Scientist: How does a small protein grip a surface that combines an exposed strand edge, an oily patch and a face crowded with charges? That is the problem this site poses on a receptor-type protein kinase from Vespula, shown here perhaps as a single domain.

The target is: MRCDFIEITKCRNLTSVRLRGCDWVTADFLLSLVRYNRNLRRLVLADCYQISDEAVESMFEFLTTLTDLSLEKTAITDKSLLAMIEHGVTAIEYLDLRYCHGITDYGLMLLRPLRSMKKLWILGCRSITERGLASFRERTDIDLPQRPICAIRPLSLQV

The starting 65-residue minibinder is: GLIYNRFRFITNEVKEISLEEALKNPDQIKSIVIIQAESEEELPPSEFDELLDEKEEEEREKALQ

This is the structural model for those sequences.
Amino acid sequence: MRCDFIEITKCRNLTSVRLRGCDWVTADFLLSLVRYNRNLRRLVLADCYQISDEAVESMFEFLTTLTDLSLEKTAITDKSLLAMIEHGVTAIEYLDLRYCHGITDYGLMLLRPLRSMKKLWILGCRSITERGLASFRERTDIDLPQRPICAIRPLSLQV
Amino acid sequence: GLIYNRFRFITNEVKEISLEEALKNPDQIKSIVIIQAESEEELPPSEFDELLDEKEEEEREKALQ
Repeated sequence: MRCDFIEITKCRNLTSVRLRGCDWVTADFLLSLVRYNRNLRRLVLADCYQISDEAVESMFEFLTTLTDLSLEKTAITDKSLLAMIEHGVTAIEYLDLRYCHGITDYGLMLLRPLRSMKKLWILGCRSITERGLASFRERTDIDLPQRPICAIRPLSLQV
Repeated sequence: GLIYNRFRFITNEVKEISLEEALKNPDQIKSIVIIQAESEEELPPSEFDELLDEKEEEEREKALQ
């Protein structure tokens, strides 16, 4: 029998949703899901190729309760991070942005005031430089984890 | 290519059920995990998922007190 994951939007009491590598996840599916599950605290939308800034910006209009968010390997840019801050999504404790090539040093700057954040993953963010990372880590009002959670490999754009 | 799937649907009673069962009773579902990959090597949990598993286990233990 073929599974029809679209019917998951019928759920009303979700607190955690993890979708990884799901090519059927559209902006419309995401909005239907978050619109009816406003108490969602944990969301993984990793490697969901149809998810971009437009979907994430619209999601934050409905969903401000997130504490754990992964957008690993999505096509988002700093625009999504700006929308997160502008809509008051400020309870984030764990944020995973690995392999989001549209995130830059500017995006890191947007995150610096986010005092709830305990860990940030940015491995593979090709547009983040060592200067941006160093500036981020020098903020004394940011709660930094005891263990390194960032494995920055600067992209050699010269090569 | 091959599609490798990993499903998990967890109810309020911390019970894992099938997709078919979940769709019959969507109001009882609190947590959904769907992982689809083109290789079996991509199925193991990421570091982020492992952290979430630890947080959720701690919360379940606290709720069952």

Colleague: The binder pairs its second strand with that edge, covers the patch with its first helix, and lays its second helix across the charges. All structures and binding changes here are a model's predictions, not observations. Each trial alters the binder and is compared with the parent, the best design so far.

Scientist: What happens with p.Lys30Arg and p.Gln36Pro, both on the second strand?

Colleague: The pair scores below the parent. Arg30 keeps its backbone hydrogen bonds and adds contact with target Asn13. Pro36 loses glutamine's hydrogen bonds to the target's Arg20 backbone and Trp24. Proline lacks a backbone NH, making it the likelier culprit.

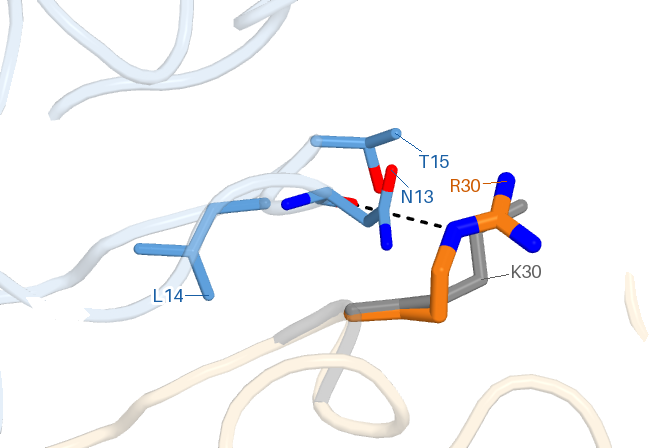
The change p.Lys30Arg near target Asn13, Leu14 and Thr15, with the old side chain gray, the new one orange and target residues blue. The close-ups each come from a single predicted structure, whose polar contacts are dashed; the description keeps to bonds found in a majority of the models.

Scientist: And p.Asn5Tyr in the first strand, with p.Asp49Ser in the second helix?

Colleague: This scores above the parent, and both changes carry forward. Tyr5 grazes target Phe5, where asparagine had no lasting contact. Ser49 keeps a backbone hydrogen bond to target Arg18 but gives up salt bridges to Arg18 and Arg20. These contacts don't readily explain the gain.

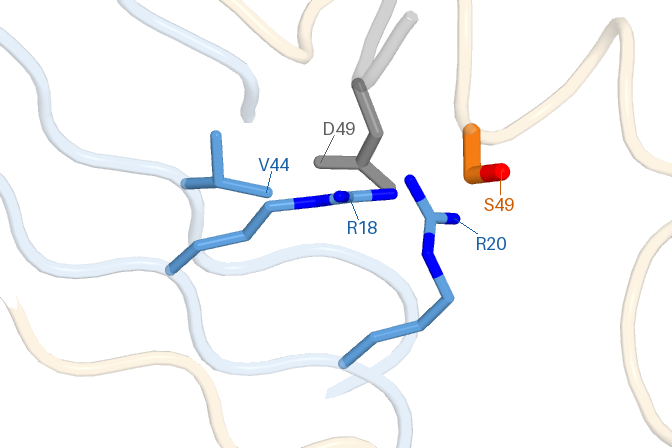
The change p.Asp49Ser near target Arg18, Arg20 and Val44.

Scientist: What about p.Ile34Asp with p.Glu47Asp?

Colleague: That scores far below the parent. Ile34 sits against target Leu19, Cys22 and Trp24. Aspartate loses the Trp24 contact and the backbone bond to target Arg20, and the binder shifts. Asp47 gains a salt bridge to target Arg98, but putting charge in an oily pocket probably costs more.

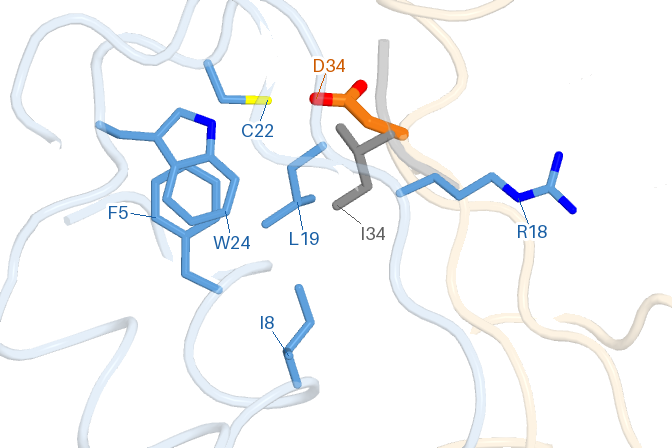
The change p.Ile34Asp among target Phe5, Leu19, Cys22 and Trp24.

Scientist: How do p.Ser31Gly and p.Gln36Arg fare on the second strand?

Colleague: They score well below the parent, a large drop. Position 31 only brushes the target either way. Arg36 keeps the backbone pairing but loses hydrogen bonds to target Asp23 and Trp24, and the binder moves. Those lost bonds may matter, as may glycine loosening the strand.

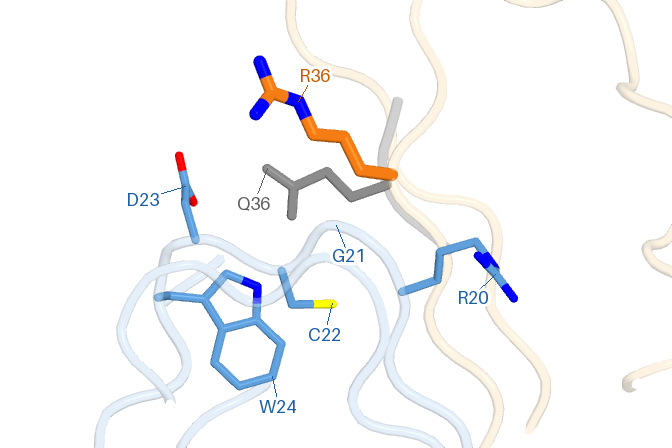
The change p.Gln36Arg beside target Arg20, Cys22, Asp23 and Trp24.

Scientist: Suppose we combine p.Arg6Tyr, p.Ile35Tyr, p.Lys55Tyr and p.Glu58Ala?

Colleague: The combination scores below the parent. Tyr6 removes a positive charge near target Arg18, Tyr35 rests on target Arg20 as isoleucine did, and Tyr55 trades a faint contact with target Arg42 for Ile152. Position 58 stays clear. The binder is displaced, and no single cause stands out.

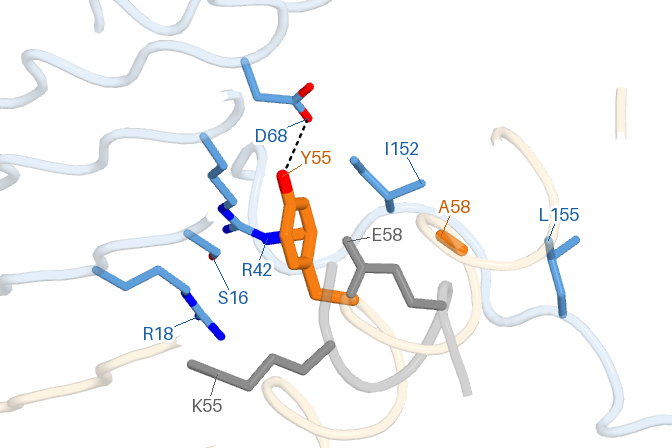
The changes p.Lys55Tyr and p.Glu58Ala with target Arg42, Asp68 and Ile152.

Scientist: What of p.Ile34Trp and p.Glu58Tyr?

Colleague: Again the result scores below the parent. Trp34 keeps isoleucine's contacts and reaches target Phe5, while Tyr58 finds no partner. The binder shifts and its Ile29 leaves target Leu14, suggesting that the ring is too bulky.

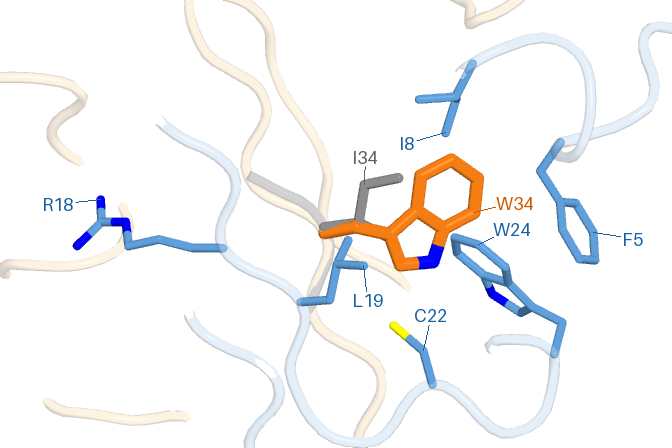
The change p.Ile34Trp among target Phe5, Leu19, Cys22 and Trp24.

Scientist: And p.Ile34Val with p.Glu47Gln?

Colleague: They score about level with the parent, which stays. Despite a shift in position, Val34 preserves isoleucine's packing and backbone bonds, so a smaller branched hydrocarbon seems acceptable. Gln47 loses only a glancing contact with target Arg147.

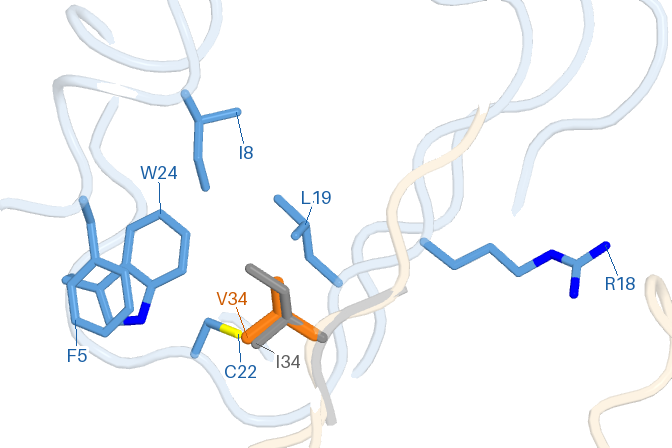
The change p.Ile34Val among target Leu19, Cys22 and Trp24.

Scientist: Where do p.Tyr5Phe, p.Ile34Leu, p.Leu51Ala and p.Glu54Lys land?

Colleague: Roughly even with the parent, so none is kept. The binder's new Phe5 meets target Phe5 more fully, and Leu34 exchanges target Cys22 for that same ring. Ala51 settles against target Tyr94 and Trp121, while Lys54 stays free. Binder Leu19 and Leu23 lose target Ile8, so gains and losses may cancel.

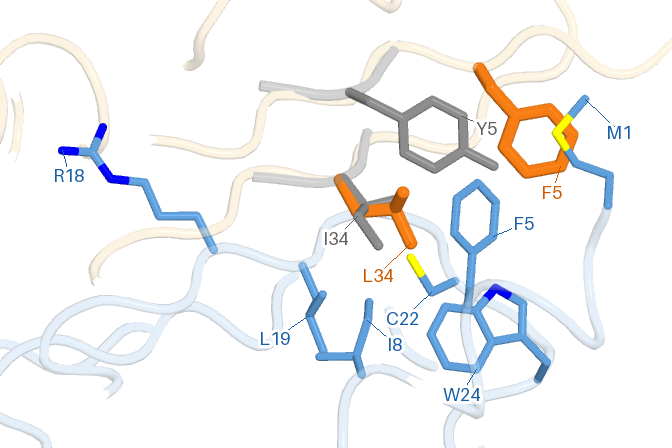
The changes p.Ile34Leu and p.Tyr5Phe near target Phe5, Leu19 and Trp24.

Scientist: What do p.Leu19Phe, in the first helix, and p.Ile35Glu do?

Colleague: Together they score below the parent. Phe19 keeps target Phe5 and Ile8 but loses Cys3. Glu35 lies against target Arg20 as isoleucine did, without forming a salt bridge. Either a poorly fitting ring or glutamate's weaker preference for strands could be responsible.

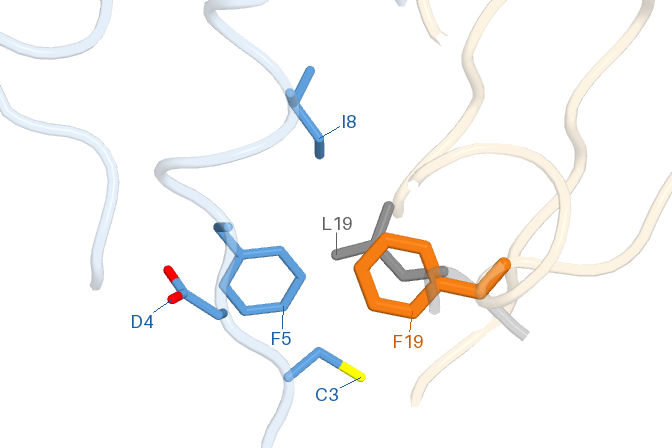
The change p.Leu19Phe near target Cys3, Phe5 and Ile8.

Scientist: How about p.Ile17Val, p.Lys30Arg, p.Glu40Pro and p.Leu51Ile?

Colleague: This set scores above the parent, and all four carry forward. Arg30 again reaches target Asn13. Ile51 packs against target Tyr94 and Trp121, where leucine made only light contacts, and binder Glu47 gains a salt bridge to target Lys119. Loop positions 17 and 40 stay off the target but could affect the fold, so the credit cannot be assigned.

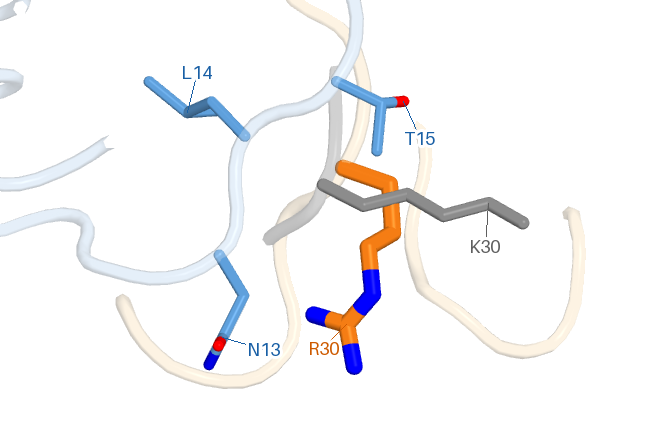
The change p.Lys30Arg beside target Asn13, Leu14 and Thr15.

Scientist: What follows from p.Arg6Tyr, p.Arg30Tyr, p.Leu52Lys and p.Lys55Arg?

Colleague: The design scores below its parent. Position 6 has no partner either way, and Tyr30 keeps arginine's contacts. However, Lys52 loses leucine's packing against target Arg18, Arg42 and Asp68, and Arg55 loses salt bridges to target Asp68 and Glu93. The binder shifts, perhaps because Lys52 brings positive charge toward those arginines.

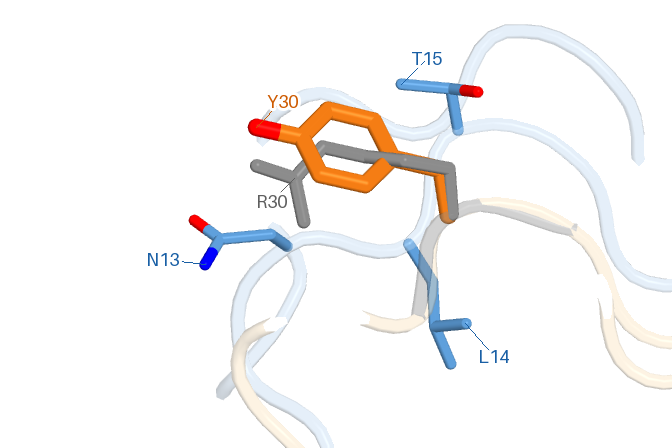
The change p.Arg30Tyr beside target Asn13, Leu14 and Thr15.

Scientist: And p.Leu19Phe with p.Leu23Ile, both in the first helix?

Colleague: They score far below the parent. Phe19 touches more target residues than leucine, adding Cys3, Glu7 and Ile8, but Ile23 loses target Asp4, and binder Phe7 loses target Phe5. The new shapes may disturb neighboring packing, and isoleucine suits helices less well than leucine.

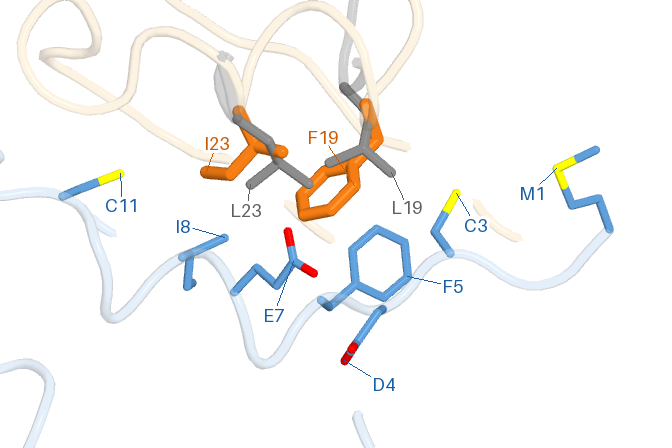
The changes p.Leu19Phe and p.Leu23Ile near target Asp4, Phe5, Glu7 and Ile8.

Scientist: What about p.Gln36Pro with p.Glu58Lys?

Colleague: That scores below the parent. Position 58 remains out of contact, while Pro36 forfeits hydrogen bonds to target Arg20, Asp23 and Trp24. Losing this anchor at the strand's end is the likely cost.

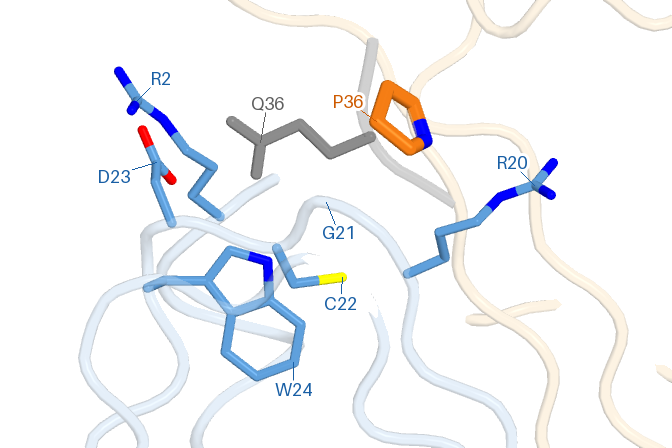
The change p.Gln36Pro beside target Arg20, Asp23 and Trp24.

Scientist: How do p.Phe9Leu, p.Leu19Ala, p.Asp53Glu and p.Lys55Ala turn out?

Colleague: Far below the parent. The binder moves, and all four positions lose their hold. Positions 9 and 19 leave target Phe5, position 53 loses its salt bridge to target Arg18, and position 55 loses those to target Asp68 and Glu93. Weakening the oily and charged regions together probably explains the size of the drop.

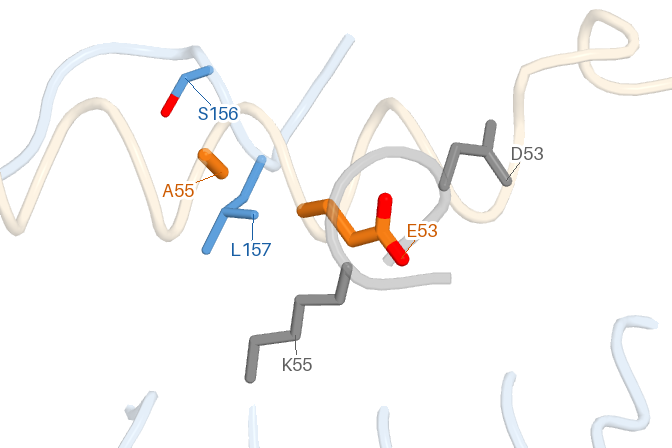
The changes p.Lys55Ala and p.Asp53Glu with target Ser156 and Leu157, the old binder overlaid on the new pose.

Scientist: And p.Leu23Ile with p.Gln36Pro?

Colleague: This pairing also scores far below the parent. Ile23 again loses target Asp4, and Pro36 retains only a contact with target Gly21. The drop exceeds that with proline and Lys58, hinting that Ile23 carries its own cost.

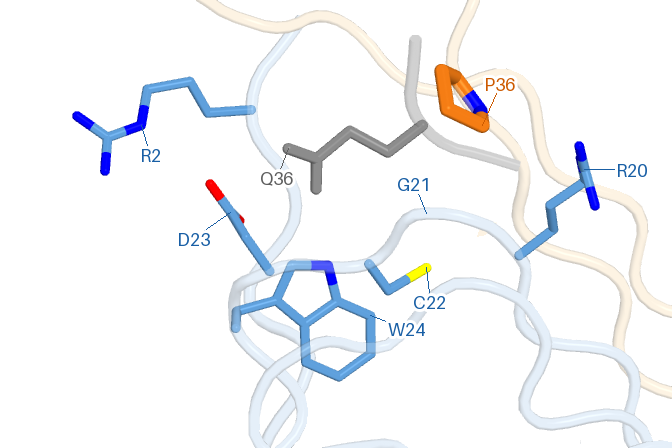
The change p.Gln36Pro near target Arg20, Gly21, Asp23 and Trp24.

Scientist: What happens with p.Asp27Gln, p.Pro45Glu, p.Glu47Val and p.Ile51Val?

Colleague: They score below the parent. Gln27 adds contacts with target Lys10 and Arg12, and Glu45 brushes target Arg20. As the binder shifts, Val47 gives up target Lys119 and Trp121 for Pro148, and Val51 leaves target Tyr94 and Trp121. The losses along the second helix seem to outweigh the loop's gains.

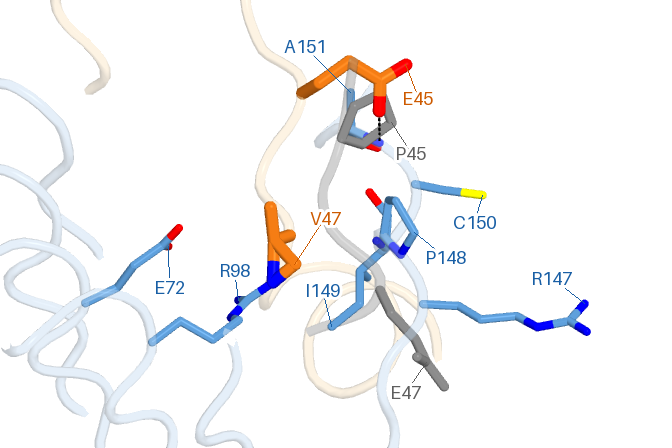
The changes p.Glu47Val and p.Pro45Glu near target Arg147, Pro148 and Ile149, the old binder overlaid on the new pose.

Scientist: Which design comes out best overall?

Colleague: The one carrying p.Asn5Tyr, p.Ile17Val, p.Lys30Arg, p.Glu40Pro, p.Asp49Ser and p.Leu51Ile. It scores far above the start, with a confidently predicted interface.

Its sequence is: GLIYYRFRFITNEVKEVSLEEALKNPDQIRSIVIIQAESPEELPPSEFSEILDEKEEEEREKALQ

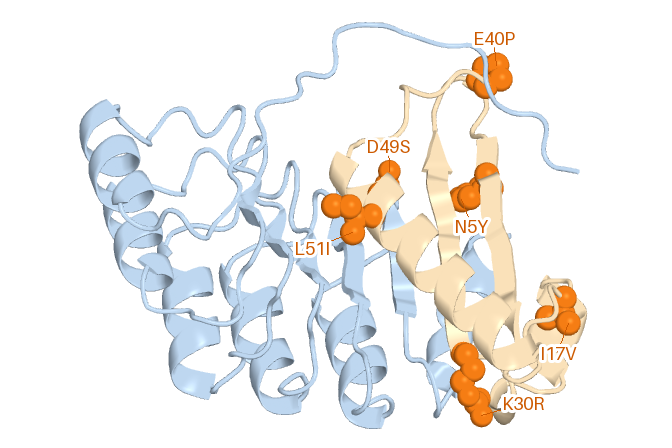
The final complex, with the target pale blue, the binder pale orange and side chains that differ from the start as orange spheres.

Scientist: So what does this target want from a binder?

Colleague: The predictions favor backbone pairing through binder positions 30, 32, 34 and 36. Position 34 suits a medium hydrocarbon such as isoleucine, valine or leucine, and 36 suits glutamine, bonding to target Asp23 and Trp24. Around target Phe5 and its helix, they favor binder aromatics at 5, 7 and 9 and leucines at 19 and 23.

On the second helix, they favor binder Phe48 and Ile51 against target Tyr94 and Trp121, with Leu52 alongside. Binder Asp53, Glu56 and Glu59 meet target arginines, Glu47 meets target Lys119, and Lys55 meets target Asp68 and Glu93.

Since changes always come in groups, individual effects remain inferences. Still, the predictions argue against aspartate or tryptophan at binder position 34, proline or arginine at 36, replacing the leucines at 19 and 23, and stripping the second helix of its packing.